User: A phenylalanine sits in a loop between two strands of my target, a TfoX/Sxy family protein from Pseudomonadota, and a 92-residue minibinder is modelled against it.

Target sequence: MPRDPDAFSPGLVAALRHALDSRSDVEERQMFGCLCFMVDAKICLGVKREELLVRLPPARHDEFAEQPGVRELSPQGGMQGYFFIEPDGYARREQWEFWLGEALAYNPQARASPKRKPRAVRIDSED

Starting binder: SLLALAKGPLTDAEVDELTREIVYMGLKEYYQNYPDDELSPDELSEIGRFAFMKGLEDLPLPKENRDRVAQAFIAHPDDYIAEATRRVRAEQ

The predicted pose of the binder on its target:
Amino acid sequence: MPRDPDAFSPGLVAALRHALDSRSDVEERQMFGCLCFMVDAKICLGVKREELLVRLPPARHDEFAEQPGVRELSPQGGMQGYFFIEPDGYARREQWEFWLGEALAYNPQARASPKRKPRAVRIDSED
Amino acid sequence: SLLALAKGPLTDAEVDELTREIVYMGLKEYYQNYPDDELSPDELSEIGRFAFMKGLEDLPLPKENRDRVAQAFIAHPDDYIAEATRRVRAEQ
């Protein structure tokens, strides 16, 4: 089915644009039913309808998954750290600042995939 | 693909074929919208994983087949992404 870019919440989009307007490394991409805010050329935040997309540290995935209003992007386990937050989960200022803060703090460390190359005493190397 | 309409268990070969098609269709959509993008290997891996997971979500697969396709991809994500990218670029 075709994607509908007009399905993105205008208020949520405006809030993200405002939060990120001082940065010079942000690009917006519409892909796979989402409006993604790429920071440092990596997925960081986004919008799917009324839901906020966040990319958070995979090591803390289970901690975030337990919070109310949070849904995993991939319940099968292939996209650790990616979540959609329902409006009740970001509606208050403290919630909003928490999600954006966590996503922006993780972004410099974020990588698309771990590299698995043999080396002397190592099996793989992951970011 | 007609495999997405299957009512019973897929064979391993059918799981592999459907996995390939989901990644291909997602990356084809991406490059149709952004034909001039030159993605680094890390960027391509990120976009390809996103494309697969969202494409999988859109298909009306029974849970058992959906999970098997997801696990096939998760086991070798960059191999599937690299093949799909070659297919898409060959068509450009």
């Amino acid at each position: 089915m075709p994607r509908d870019p007009d399905a993105f919440s205008p208020g949520l989009v405006a809030a993200l644009r405002h939060a990120l307007d001082s940065r010079s490394d942000v690009e917006e991409r519409q892909m796979f039913g989402c409006l993604c805010f790429m920071v440092d050329a990596k997925i960081c935040l986004g919008v799917k309808r009324e839901e906020l997309l966040v990319r958070l540290p995979p090591a803390r995935h289970d901690e975030f998954a337990e919070q109310p209003g949070v849904r995993e992007l991939s319940p099968q386990g292939g996209m650790q750290g990616y979540f959609f937050i329902e409006p009740d989960g970001y509606a208050r200022r403290e919630q909003w600042e928490f999600w954006l803060g966590e996503a922006l703090a993780y972004n410099p460390q974020a990588r698309a995939s771990p590299k698995r190359k043999p080396r002397a005493v190592r099996i793989d190397s992951e970011d | 693909s007609l495999l997405a309409l299957a009512k019973g268990p897929l064979t391993d070969a059918e799981v592999d074929e459907l996995t390939r098609e989901i990644v291909y269709m997602g990356l084809k959509e991406y490059y149709q919208n952004y034909p001039d993008d030159e993605l680094s290997p890390d960027e391509l891996s990120e976009i390809g994983r996103f494309a697969f997971m969202k494409g999988l979500e859109d298909l009306p697969l029974p849970k058992e087949n959906r999970d098997r396709v997801a696990q096939a991809f998760i086991a070798h994500p960059d191999d599937y992404i690299a093949e799909a990218t070659r297919r898409v670029r060959a068509e450009q």

How does the binder sit?

Advisor: That phenylalanine is the target's F32, next to M31. The binder's second helix lies across both and the neighbouring strands, flanked by its first and third helices. All structures and binding verdicts here come from computed predictions of the interface, with nothing measured. Each variant is compared with the template, the best design so far.

User: What is the predicted impact of E57A on binding strength?

Advisor: Predicted strength decreases. Binder E57, on the second helix, forms a salt bridge with target K48. Alanine has neither the charge nor the reach and makes no lasting contact, which probably explains the loss. The template keeps E57.

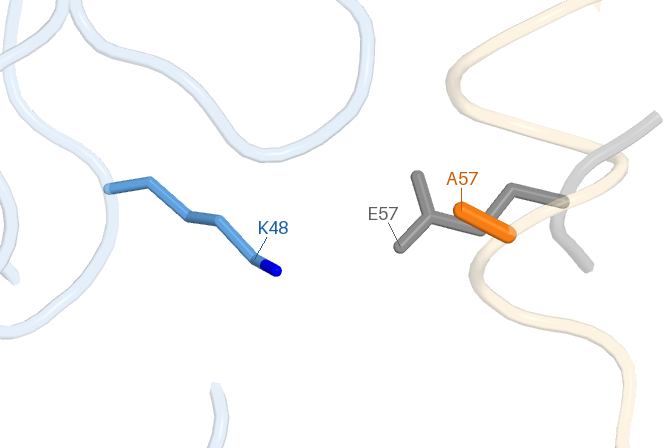
E57A beside target K48, with the old side chain gray, the new one orange and target residues blue. In every panel, a dashed line is a polar contact in that particular model; some don't hold up in repeat predictions, and the text doesn't count them.

User: Is the F50E variant predicted to be better, worse or the same as the template?

Advisor: Far worse. Binder F50, in the middle of the second helix, nestles among target M31, F32, C34, C36, I43 and L73. With glutamate, the model cannot place the binder reliably. Trading a large ring for a charge in this greasy hollow is probably very costly, and F50 stays.

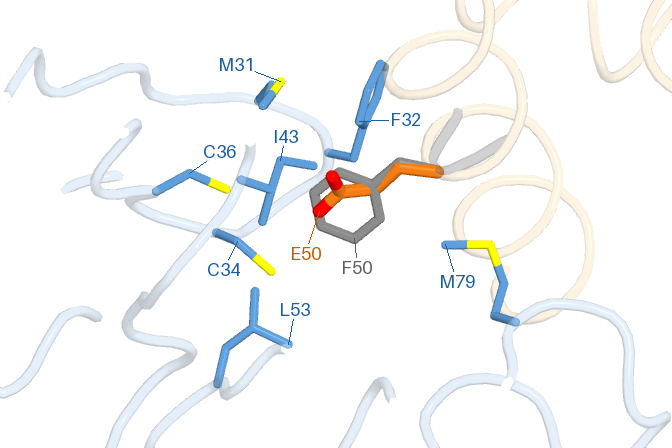
F50E laid onto the earlier pose, among target M31, F32, C34, C36 and I43.

User: Pick the word for E29L's modelled binding: stronger or weaker?

Advisor: Neither; it is predicted to be about equal. Binder E29, on the first helix, only grazes target F32. Leucine might suit an aromatic neighbour, but it finds no consistent contact, so the edit is not adopted.

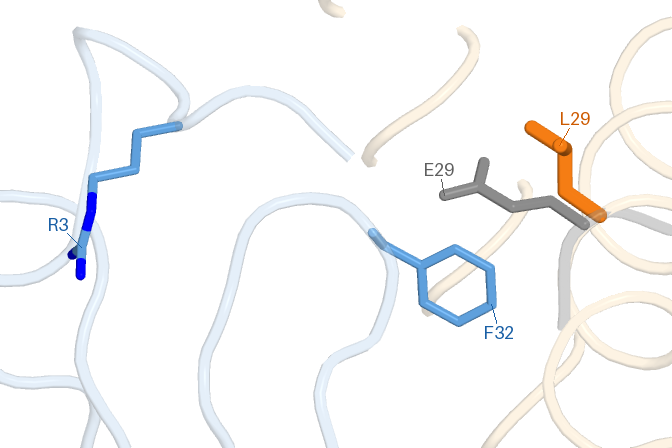
E29L with target R3 and F32.

User: Is predicted binding gained or reduced with Y30N?

Advisor: Greatly reduced. Binder Y30, on the first helix, rests against target M31 and F32, while the smaller, polar asparagine reaches only F32. The ring's broad cover over the methionine seems important, and the template retains it.

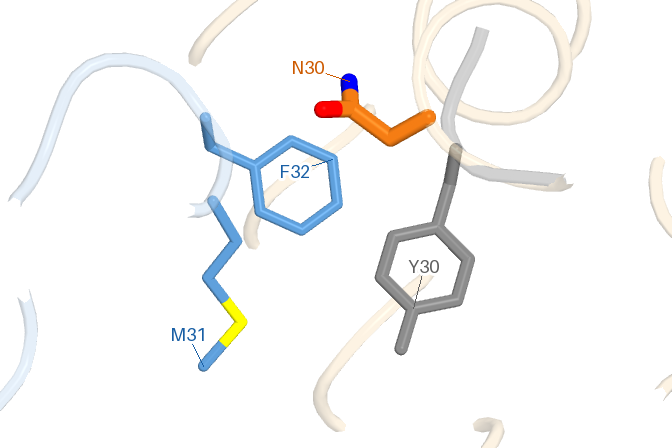
Y30N near target M31 and F32, with the old binder laid onto the new pose.

User: Does I74T make this a better or a worse binder in the model?

Advisor: A worse one, as modelled. Binder I74, on the third helix, lies against target G78, whose lack of a side chain lets a hydrophobic group approach the backbone. Threonine merely brushes G77 and G78, and binder Q71 loses its hydrogen bond to the backbone of target Q76. The grip on this loop apparently loosens, so I74 stays.

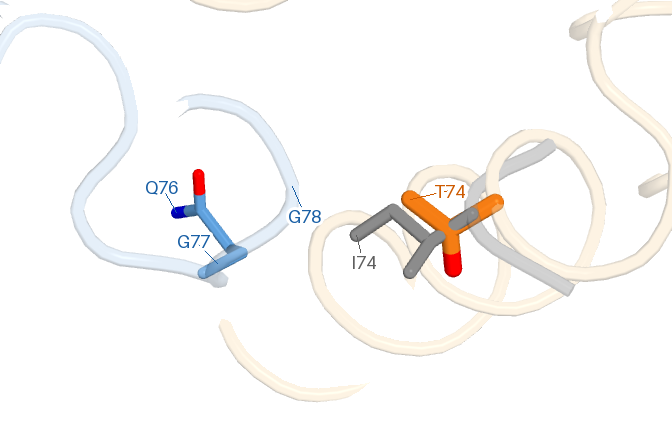
I74T beside target Q76, G77 and G78.

User: How does R49F affect predicted binding strength?

Advisor: It decreases. Binder R49, on the second helix, leans on target M79 and S113. Phenylalanine meets G78 and M79 instead, and the binder shifts, so its F50 leaves target M31, C34 and C36 for L53 and Y82. The rigid ring may fit this spot less well than a flexible arginine, which is kept.

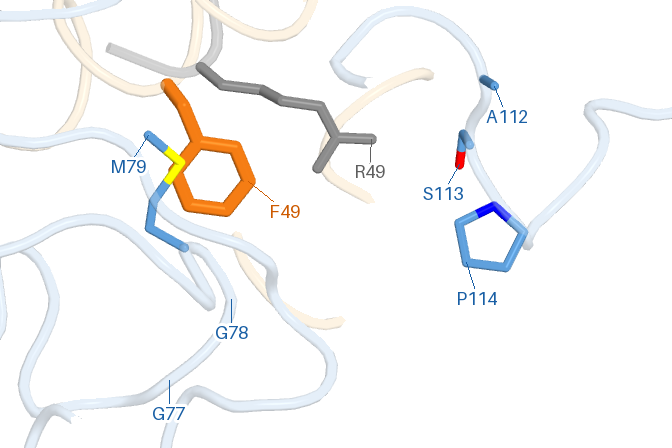
R49F with target G78, M79 and S113.

User: Against the template, is N33R expected to bind better, worse or the same?

Advisor: Better, by prediction. Binder N33, at the end of the first helix, hardly reaches target Q30. The longer arginine lies against it, and binder E43 also picks up a contact with target A41. Extra reach is the likely benefit. This variant becomes the template.

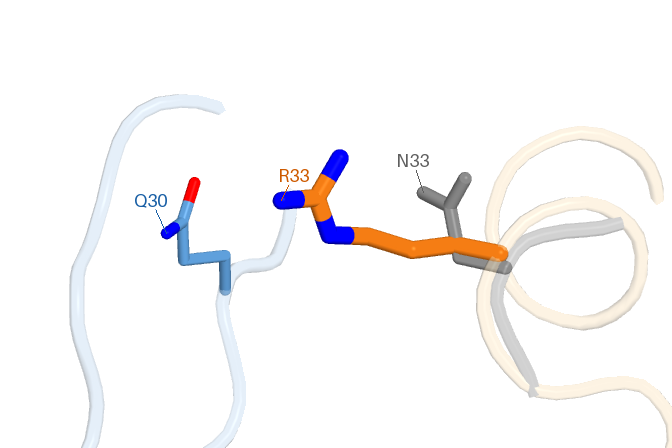
N33R next to target Q30.

User: Stronger or weaker: which describes the prediction for D67E?

Advisor: Neither; about equal. Binder D67, on the third helix, skims target Q76, and glutamate does likewise. The same charge on a longer side chain adds no real contact, so the template keeps D67.

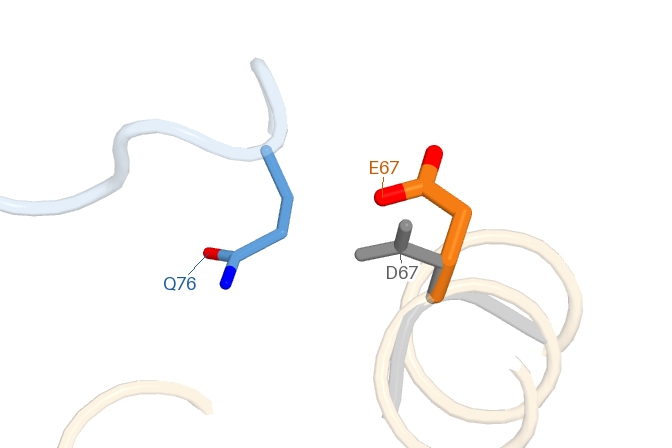
D67E near target Q76, with the old binder laid onto the new pose.

User: With Y34F, is computed binding gained or reduced?

Advisor: Sharply reduced. Binder Y34, in the loop after the first helix, rests on target R29 and hydrogen-bonds to the backbone of Q30. Phenylalanine keeps the packing but lacks the hydroxyl for that bond. Binder Y30 and R33 form new hydrogen bonds, to target R29 and the Q30 backbone respectively, without making up the loss, and binder E43 leaves target A41. The hydroxyl appears to be an anchor, and Y34 stays.

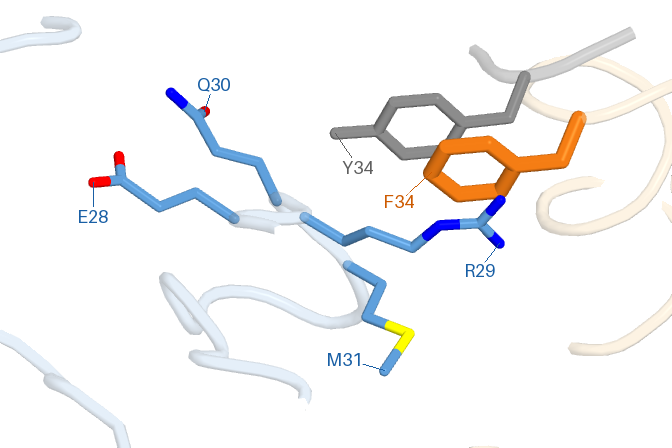
Y34F along target E28, R29, Q30 and M31.

User: Would E29A give a better or a worse binder, by prediction?

Advisor: A worse binder is predicted. Alanine gives up binder E29's faint touch on target F32, and binder E43 slips off target A41. Leucine lost the same touch without penalty on the earlier template, so the contacts do not explain this well. E29 remains.

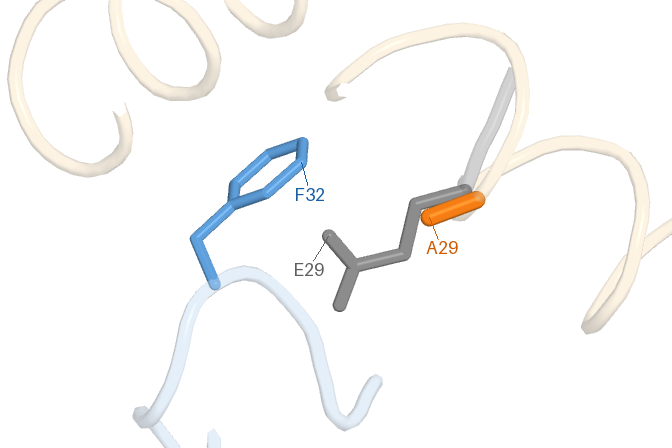
E29A near target F32.

User: Identify the effect of A51I on modelled binding strength.

Advisor: Predicted strength is essentially unaffected. Binder A51, on the second helix, touches target F32, and isoleucine reaches M31 too. The binder shifts, however: its Y30, F50 and K54 gain contacts, while I47 and F50 leave target F32 and E46 loses a hydrogen bond to target Y82. Gains and losses may cancel, and the template is unchanged.

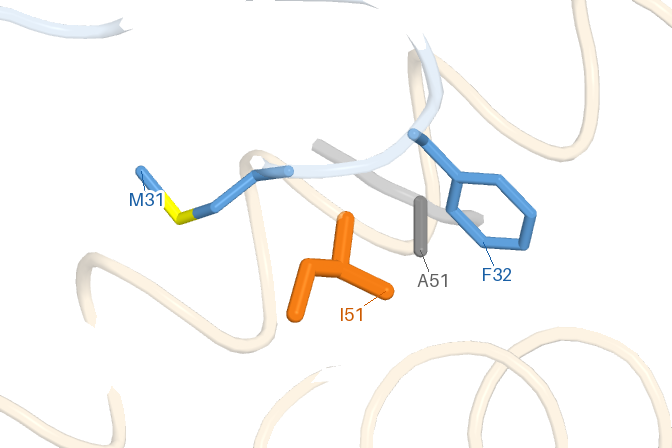
A51I against target M31 and F32.

User: Is D42A better, worse or the same as the template in predicted binding?

Advisor: About the same. Binder D42, near the start of the second helix, sits against target R111 in this template, whereas alanine just brushes A112. The acid seems to contribute little despite its positive neighbour. The edit is not carried forward.

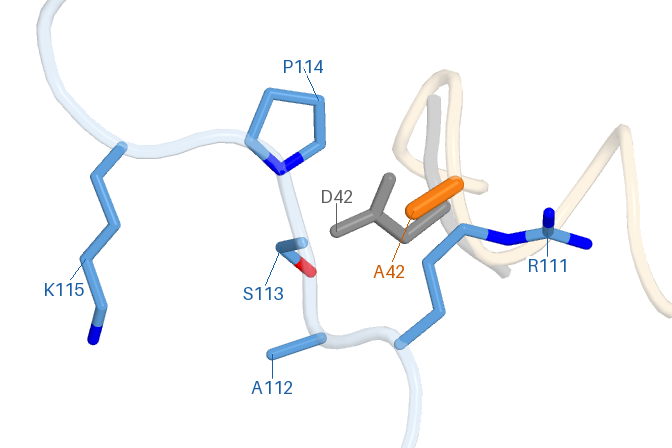
D42A beside target R111, A112 and S113.

User: Is K54V's expected binding stronger or weaker?

Advisor: Stronger, in the prediction. Binder K54, on the second helix, lies on target F32 but brings its positive charge close to target K48. Neutral valine lightly touches M31 through C34, K48 and L73. The binder shifts, with its F50 gaining target L53 and Y82, its E29 settling on target F32, and its I47 and F50 leaving that ring. Relief of charge repulsion is a plausible cause, though repacking may contribute. V54 joins R33 in the template.

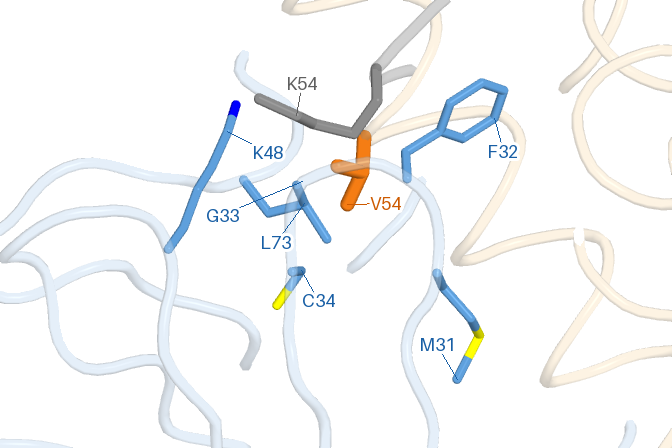
K54V with target F32, C34, K48 and L73.

User: Does the model show binding gained or reduced with E46T?

Advisor: Predicted binding is reduced. Binder E46, on the second helix, lies against target I43 and A112 and forms a salt bridge with R55. Short, uncharged threonine loses that bridge and only skirts I43, Y82 and R111. Length and charge probably both matter, so E46 stays.

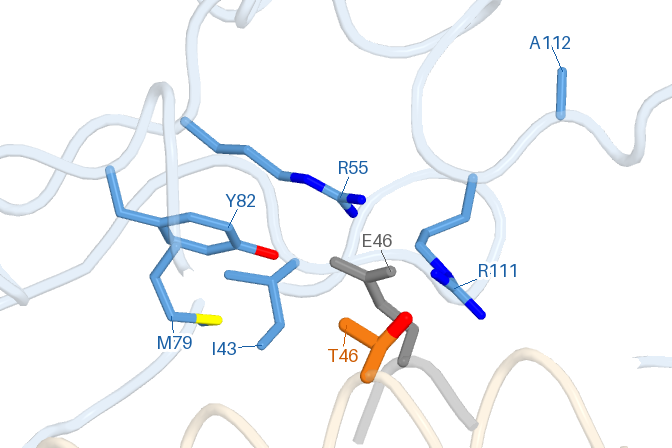
E46T among target I43, R55, Y82 and R111.

User: Assess whether D42E makes a better or a worse binder, as predicted.

Advisor: Neither; the prediction stays comparable. Binder D42 now rests on target A112 and S113, while glutamate only grazes R111, and binder R33 loses a hydrogen bond to target Q30. Together with the alanine variant, this suggests a tolerant position. D42 is retained.

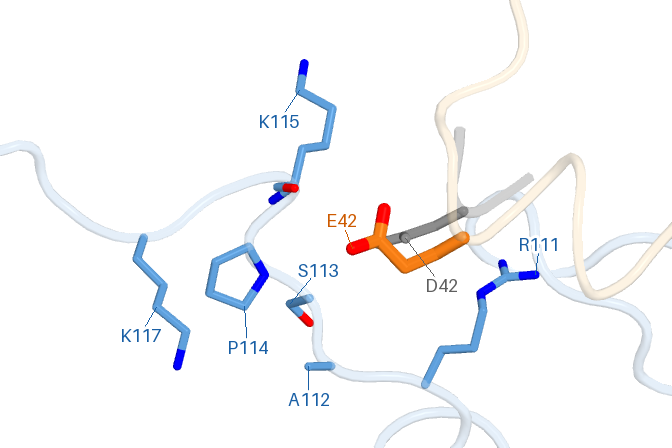
D42E near target R111, A112 and S113.

User: What does A51L do to computed binding strength?

Advisor: Predicted strength increases. Leucine extends binder position 51 from target F32 alone to both M31 and F32, although binder E29 loses its hold on F32. Isoleucine reached the same pair with no net gain, but it shifted the binder. Leucine branches farther from the backbone and may fit the helix and this space more easily. The template has since acquired V54, though, so shape is not the only difference. L51 enters the template.

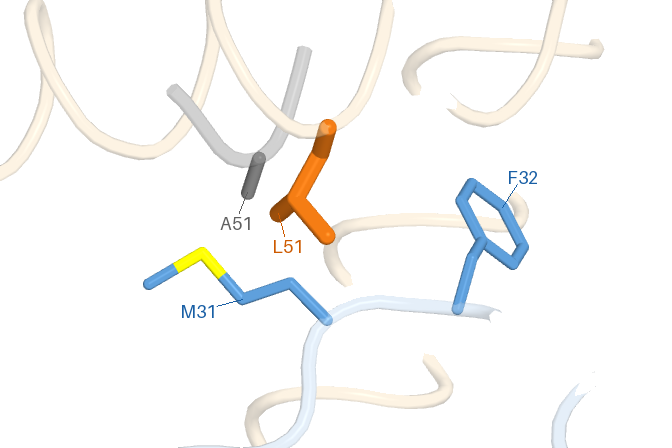
A51L against target M31 and F32.

User: Is the Q71T variant predicted to be better, worse or the same?

Advisor: Much the same. Binder Q71, on the third helix, hydrogen-bonds to the backbone of target Q76, and threonine keeps no stable contact. Elsewhere, binder E29 and I74 gain target F32 and G77 respectively, while binder R33 loses its bond to target Q30 and binder M53 leaves target G78. The Q71 bond appears dispensable or compensated, and the edit is not adopted.

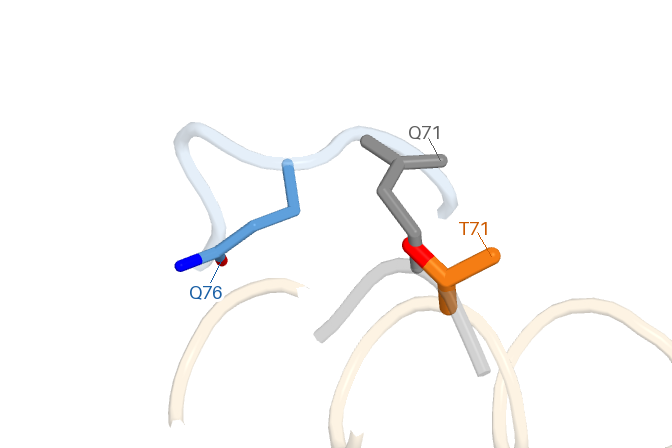
Q71T beside target Q76.

User: Which design is best overall?

Advisor: The template carrying N33R, K54V and A51L. It is predicted to bind far better than the starting design, with a confidently modelled interface.

Final sequence: SLLALAKGPLTDAEVDELTREIVYMGLKEYYQRYPDDELSPDELSEIGRFLFMVGLEDLPLPKENRDRVAQAFIAHPDDYIAEATRRVRAEQ

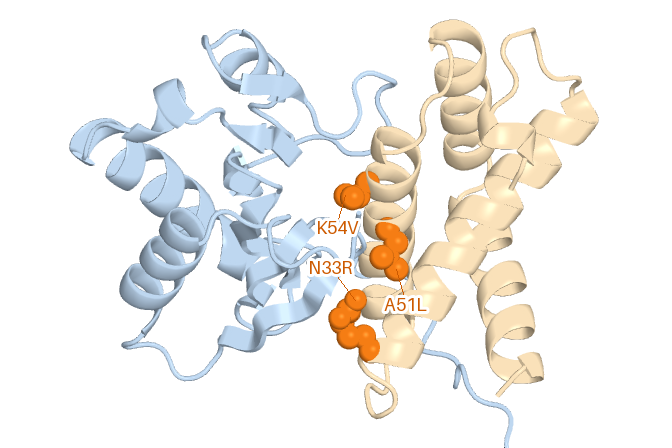
The final complex, with the target pale blue, the binder pale orange and side chains that differ from the start as orange spheres.

User: What does this target want from a binder?

Advisor: The predictions favor a hydrophobic centre. Binder F50 fills the hollow lined by target M31, C34, C36, I43, L53, L73, M79 and Y82. Beside it, they favor leucine at binder position 51 over target M31 and F32, and a neutral valine at 54 against target C34.

Along the target's R29 to M31 stretch, they favor the ring of binder Y30, the reach of R33 and the hydroxyl of Y34. Long acids suit binder positions 46 and 57, pairing with target R55 and K48 respectively, and hydrophobic I74 suits the target's loop at G78. Binder positions 42, 67 and 71 tolerate the edits tried.

The predictions disfavor a charge at binder position 50, a lysine facing target K48, phenylalanine at binder 34 or 49, and short replacements at 30, 46, 57 or 74. Alanine at binder 29 also fares worse, for reasons that remain unclear.